The target is a DUF1931 domain-containing protein from Leifsonia.

Target sequence: MHLIGIAAFERFFSAAGLEIDKNDLRRFDDFISDKVADLVETAVGNAQASGRDVVEPQDLPITAGLRESIHAFGRVGETVSLDAILEQLGRRSTPALPLSDEATAELPQIAGGIGVALARSFRVLDESLKTPQPTHWDKATRIFGMLL

Starting minibinder sequence: SRLSPSARRSLRRFRKALERLYDEDPGLLSEEEAVALGYDFYFPDEGERERAEIEREIKEAFREIERRR

Modelled complex:
């Protein structure tokens, strides 16, 4: 199950001025799913440090840049599948604490924001880039694996 | 420094991220790329008038990391 459809994926990148290969949908899904899992793991730690046994929205570590990307995602008009996000979380590891309904409901916007940030990074790193190649994906994902 | 408290906190977070990136791959990110990405992702709320100062601080952080290696 993909986080978004192929047409939405192409429109997502077209908004960033990029042409995209349908085979890159897997790279996109894998990166976003990995980052969401990392963010949830950190949120579990935040909840535990506060003596709580449920992850709440305030536990989610959203940086200023990610928050701006979430706002930009809201303007794109696409949806990310919550069911796909939860399936991918379950495949990677079951969170040590459950997420509240409110925290769970935020995951599609967070995933979409991560996607916007990734797509925008290609042109920030190379203004002339039209079609990301495997090397561009490797660089962007390694950079955002550490920055996000 | 002339940076606001929030910009100073963002700079500290970004510096830590740069250190991790540099430790993994010293050649992955150029100074110019660090400025572009840092400004967009860690300082999105800062005004255009503060841009030059933020860029100077990012450059200094990047150069300091290089000197320590």
């Amino acid at each position: 199950m993909h986080l978004i459809g192929i047409a939405a994926f192409e429109r997502f990148f077209s908004a960033a001025g990029l042409e995209i290969d349908k085979n890159d949908l897997r790279r996109f899904d894998d990166f976003i799913s990995d980052k969401v899992a990392d963010l949830v793991e950190t949120a579990v730690g935040n909840a535990q440090a506060s003596g709580r046994d449920v992850v709440e929205p305030q536990d989610l570590p959203i940086t200023a840049g990610l928050r701006e990307s979430i706002h930009a995602f809201g303007r794109v008009g696409e949806t990310v599948s919550l069911d796909a996000i939860l399936e991918q979380l379950g495949r990677r590891s079951t969170p040590a604490l459950p997420l509240s309904d409110e925290a769970t409901a935020e995951l599609p916007q967070i995933a979409g924001g991560i996607g916007v940030a990734l797509a925008r990074s290609f042109r920030v790193l190379d203004e002339s880039l039209k079609t990301p190649q495997p090397t561009h994906w490797d660089k962007a994902t390694r950079i955002f694996g550490m920055l996000l | 420094s002339r940076l606001s408290p929030s910009a100073r906190r963002s700079l500290r977070r970004f510096r830590k991220a740069l250190e991790r990136l540099y430790d993994e791959d010293p050649g992955l990110l150029s100074e110019e790329e660090a400025v572009a990405l840092g400004y967009d992702f860690y300082f999105p709320d800062e005004g255009e008038r503060e841009r030059a100062e933020i860029e100077r601080e990012i450059k200094e952080a990047f150069r300091e990391i290089e000197r320590r290696r």

All structures and effects on binding described here are computer predictions, not measurements.

The first trial applies F14→N/L37→G/P44→A to the binder's first helix, second helix and following loop. The starting design, our current lead, cannot be placed reliably on the target, so these residues have no known partners. Predicted binding strength for the variant seems lower than for the lead. Its placement is also uncertain, though losing large hydrophobic side chains may destabilize the helices.

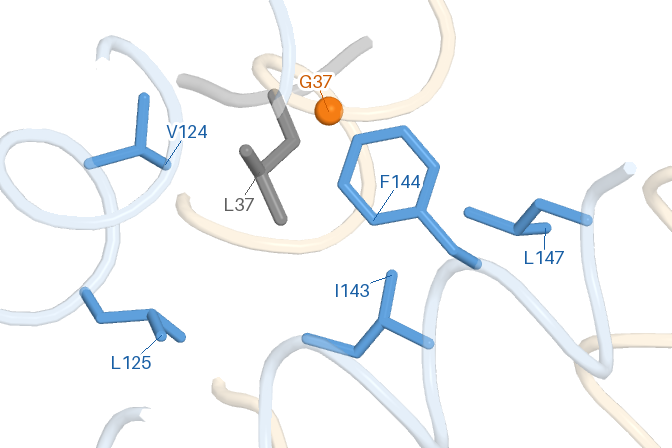
L37→G near target V124, L125 and I143, with the old side chain gray, the new residue orange and the target's residues blue. Only one of the repeated predictions is pictured each time, with dashes for its possible hydrogen bonds; some don't hold up in repeat predictions, and the text doesn't count them.

Next, E24→Q/F41→S changes a residue in each of the first two helices, neither with established contacts. The predicted effect on binding, judged against the current lead, is a reduction. The variant's position remains unresolved, so contacts offer no explanation.

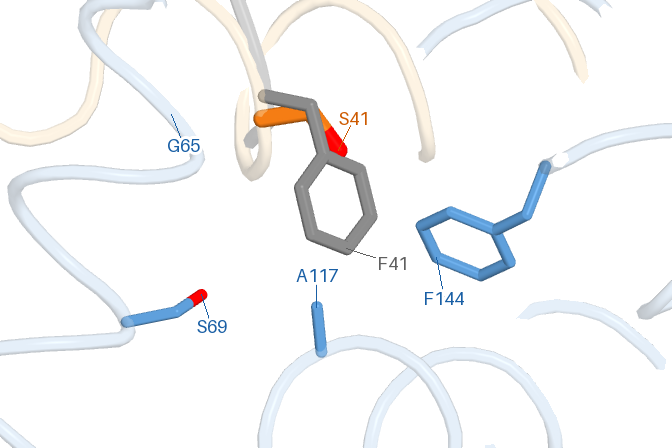
F41→S beside target G65, S69, A117 and F144.

A17→G removes a methyl group from the first helix, where partners are likewise unknown. Per the model, it probably leaves recognition of the target about the same. No dependable binding mode emerges, and the alanine stays.

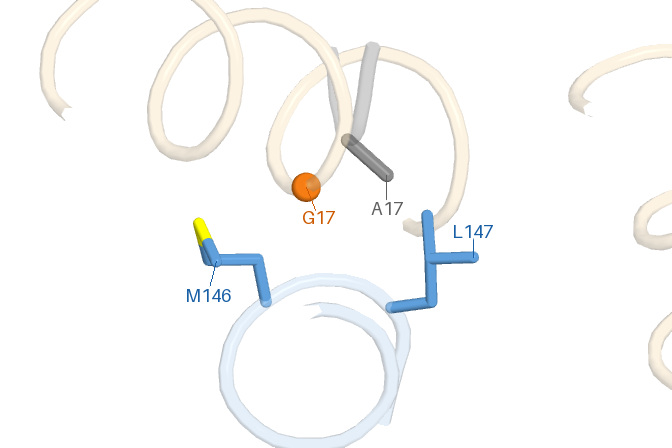
A17→G with target M146 and L147.

L21→I/L29→Q alters leucines in the first helix and the loop after it, again without assignable contacts. Computed binding seems weaker than for the current lead. With the complex still uncertain, neither substitution can be singled out.

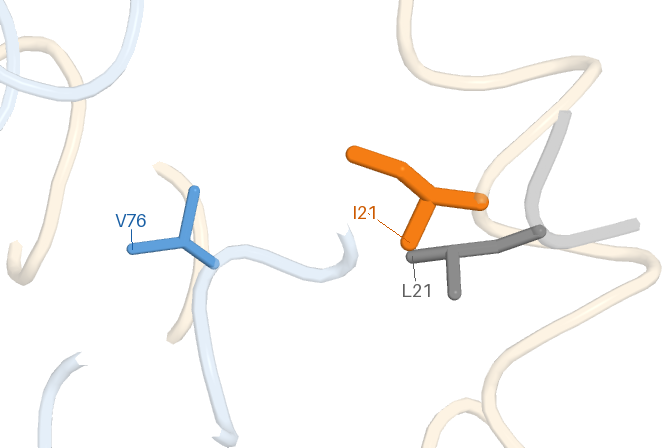
L21→I near target V76, with the old binder laid onto the new pose.

D40→H replaces an aspartate in the second helix that has no identified partner. The predicted effect on binding is an improvement, and this variant becomes the current lead. The binder now has a defined position, with H40 against target V124. A largely uncharged ring probably suits that hydrophobic neighbor better than a carboxylate, which is costly to strip of water.

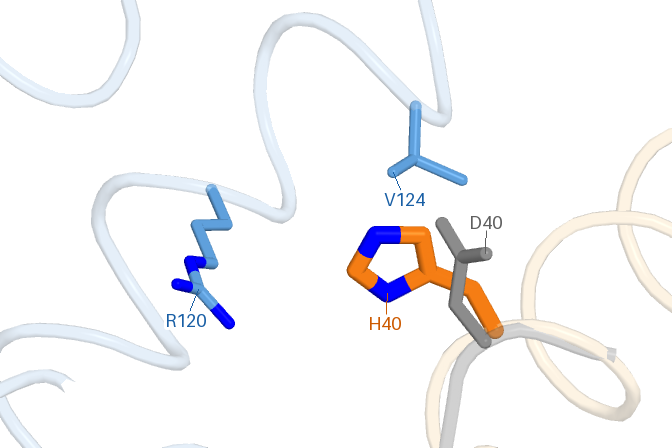
D40→H beside target R120 and V124.

L18→R/L29→F changes L18, in the first helix and without lasting target contact, and loop residue L29, which rests on target I143. Per the model, the pair probably impairs recognition severely. The binder loses its defined position. Arginine may disturb the binder's core, or phenylalanine may crowd I143.

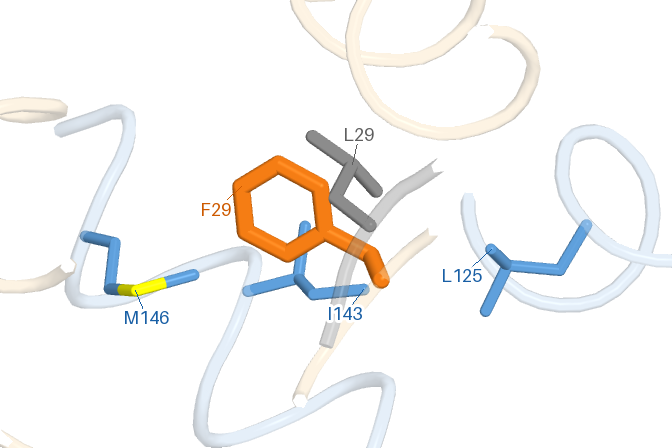
L29→F among target L125, I143 and M146.

In D25→R/Y42→W/P44→E, all three original residues meet the target. Loop residue D25 forms a salt bridge with target R142, and P44 touches target A64 and E68. Y42, in the second helix, lies against target T63 and L147 and hydrogen-bonds to the L147 backbone. Predicted binding strength seems far lower than for the current lead. No reliable placement survives. Plausibly, R25 repels R142, E44 repels E68, or tryptophan cannot reproduce the tyrosine's hydrogen bond.

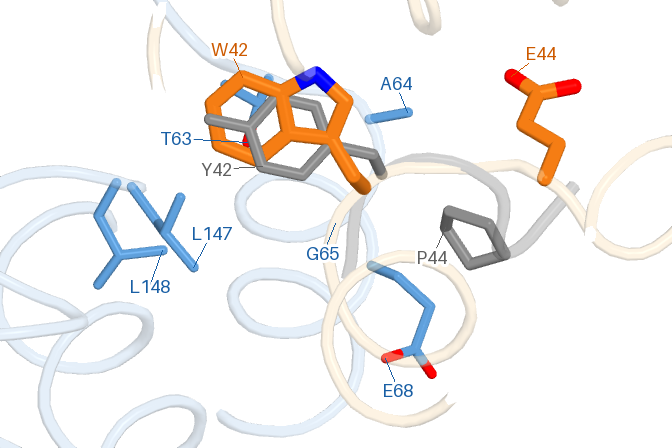
Y42→W and P44→E near target T63, A64, E68 and L147, with the variant laid onto the earlier design's pose.

The next trial is F14→I/E24→L/E33→N. In the first helix, F14 touches target L147 and E24 touches target M146. In the second, E33 rests against target L125 and pairs with target K139. The computed effect on binding is a large reduction. The complex becomes uncertain. Short, neutral asparagine cannot keep the salt bridge, although the other substitutions may also contribute.

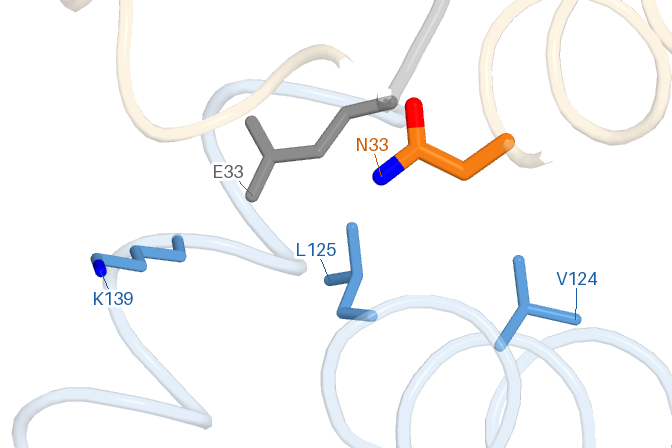
E33→N beside target V124, L125 and K139.

E46→I changes a loop residue with no persistent target contact. Per the model, it probably leaves recognition intact, and the current lead stands. I46 also stays clear of the target, which likely explains the tolerance. New contacts of binder R20 with target M146 and binder F41 with target V124 bring no evident benefit.

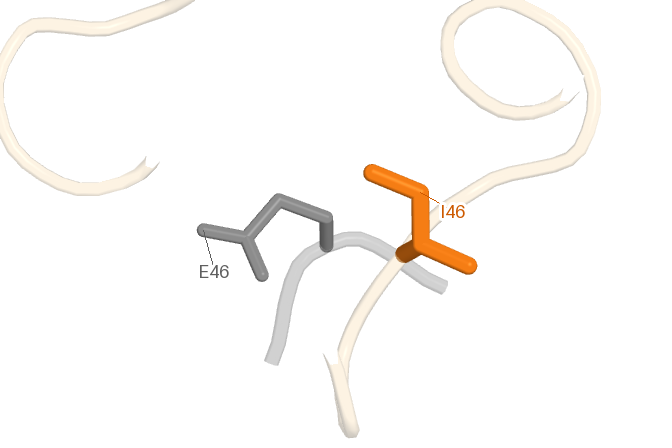
E46→I, with no target residue close enough to draw.

L21→M/F41→L alters two hydrophobic interface residues. L21 touches target I143, M146 and L147. F41 lies against target A117, R120, S121 and F144, and its backbone hydrogen-bonds to that of target G65. Predicted binding strength seems far higher, making this the current lead.

M21 keeps the M146 contact. L41 retains the G65 bond, adds a backbone hydrogen bond to target T63 and settles against L147. Meanwhile, binder H40 reaches A117 and S121 and hydrogen-bonds to the A117 backbone. The smaller leucine may free space for the histidine, but methionine's share of the gain cannot be separated.

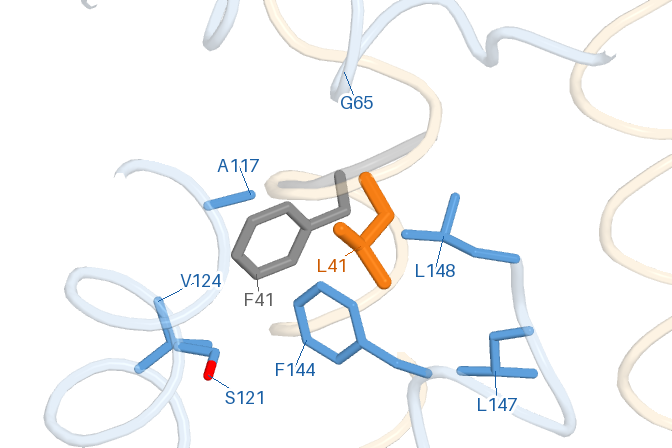
F41→L among target G65, A117, S121, F144 and L147.

S10→L/E24→Y enlarges two side chains in the first helix, where S10 grazes target A64 and E24 touches target M146. The predicted effect on binding, relative to the current lead, is a reduction. L10 meets target T63, while Y24 keeps M146 and adds packing and a hydrogen bond with target R142. However, binder D25 loses its salt bridge to R142, L28 its backbone hydrogen bond to target K139, and L37 its contact with target I143. The new interactions may come at the expense of better ones.

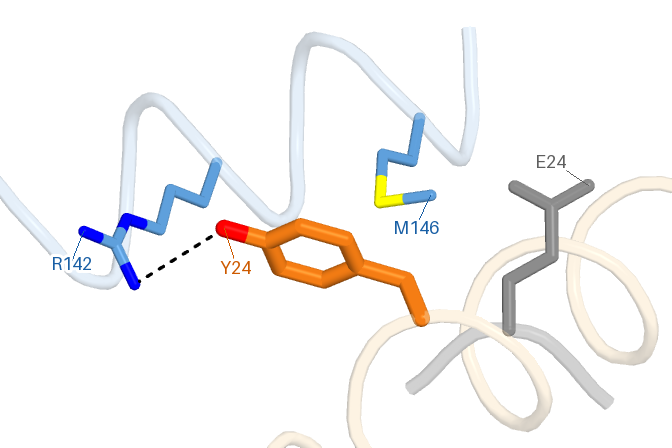
E24→Y with target R142 and M146.

L41→E puts a charge where leucine touches target L147 and makes backbone hydrogen bonds with target T63 and G65. Per the model, it probably impairs recognition greatly. E41 hydrogen-bonds with target T63, G65 and L66, yet sits among hydrophobic target residues F144, L147 and L148, and binder H40 loses its hold on target A117. Those hydrogen bonds likely cannot repay the cost of burying a carboxylate.

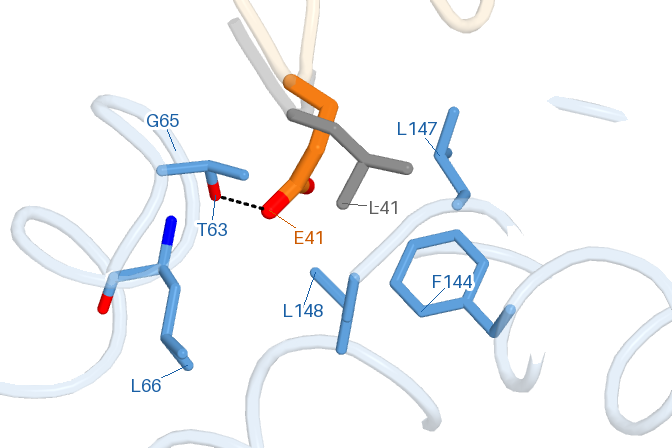
L41→E among target T63, G65, L66, F144, L147 and L148.

E33→W replaces the glutamate that touches target L125 and pairs with target K139. Computed binding seems far weaker than for the current lead. The binder can no longer be placed reliably. Both tryptophan and the earlier asparagine remove the negative charge, suggesting that the salt bridge matters, though bulk may also hurt here.

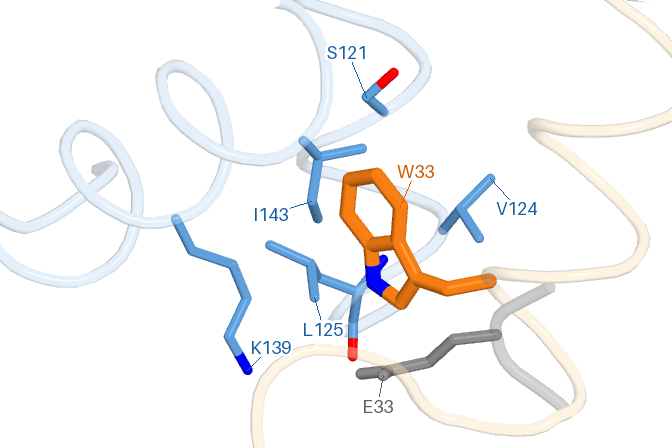
E33→W near target V124, L125, K139 and I143.

P44→A, now tried alone, replaces the loop proline touching target A64, G65 and E68. The predicted effect on binding is an improvement, giving a new current lead. A44 touches only E68. Binder R13 gains target T63, binder L37 trades target L147 for S121, and the backbone bond between binder L41 and target G65 disappears.

These contacts do not clearly explain the gain, but releasing proline's constraint may let the loop settle without introducing a charge beside E68. The same substitution was part of the first trial, where its companions or the different background may have masked its value.

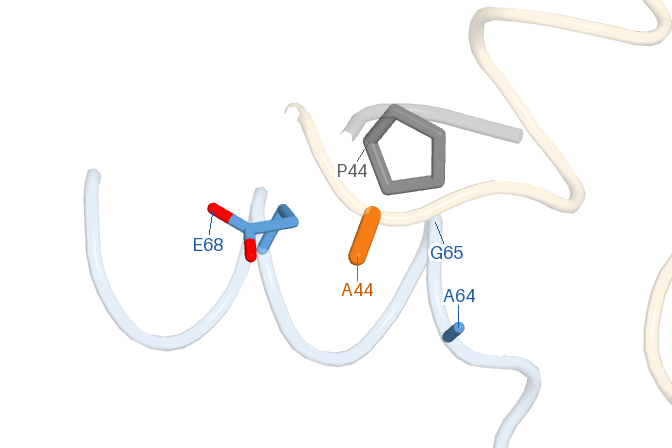
P44→A beside target A64, G65 and E68.

D45→L/E46→I makes two acidic loop residues hydrophobic. D45 only brushes target E68, and E46 has no lasting partner. Per the model, the pair probably impairs recognition severely. The binding mode becomes uncertain. Since E46→I was neutral in an earlier lead, suspicion falls on D45→L or the combination, perhaps through a change in loop shape.

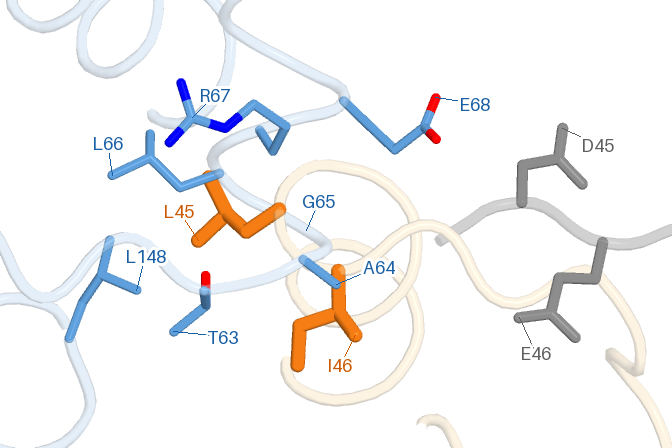
D45→L and E46→I near target A64, G65, R67 and E68, with the variant laid onto the earlier design's pose.

In F14→L/L28→F/E48→P, F14 touches target L147, loop residue L28 touches target R142 and I143, and E48, in the third helix, has no steady partner. Predicted binding strength seems higher than for the current lead, and all three are kept. F28 extends its contacts to target K139 and M146, while L14 and P48 make no lasting ones. Binder E24 and L41 regain target M146 and L147, respectively. Broader coverage by the aromatic ring is a plausible cause, though no variant isolates it.

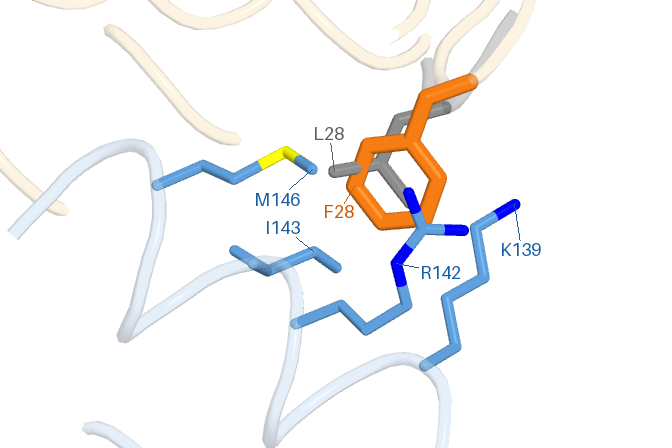
L28→F against target K139, R142, I143 and M146.

The best design overall carries F14→L/L21→M/L28→F/D40→H/F41→L/P44→A/E48→P. It has a confidently modelled interface and is predicted to bind far better than the starting design.

Final sequence: SRLSPSARRSLRRLRKALERMYDEDPGFLSEEEAVALGYHLYFADEGPRERAEIEREIKEAFREIERRR

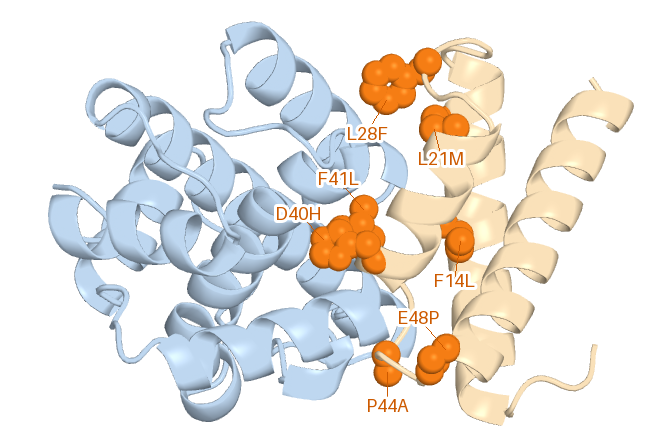
The whole final complex, with the target pale blue, the binder pale orange and side chains that differ from the start as orange spheres.

For this target, the predictions favor hydrophobic coverage of I143, F144, M146, L147 and L148, supplied by binder A17, M21, F28, L29, L37 and L41. Position 41 prefers leucine to a buried charge. Histidine suits binder position 40, lying against target V124 and hydrogen-bonding to S121 and the A117 backbone. Binder Y42 combines packing with a hydrogen bond to the target's L147 backbone.

Around that patch, the predictions favor acidic residues at binder positions 25 and 33, opposite target R142 and K139, and a small, neutral alanine at 44, beside target E68. They argue against removing those salt bridges, making both 45 and 46 hydrophobic, or adding bulk at 10 and 24 that gains contacts while displacing existing ones.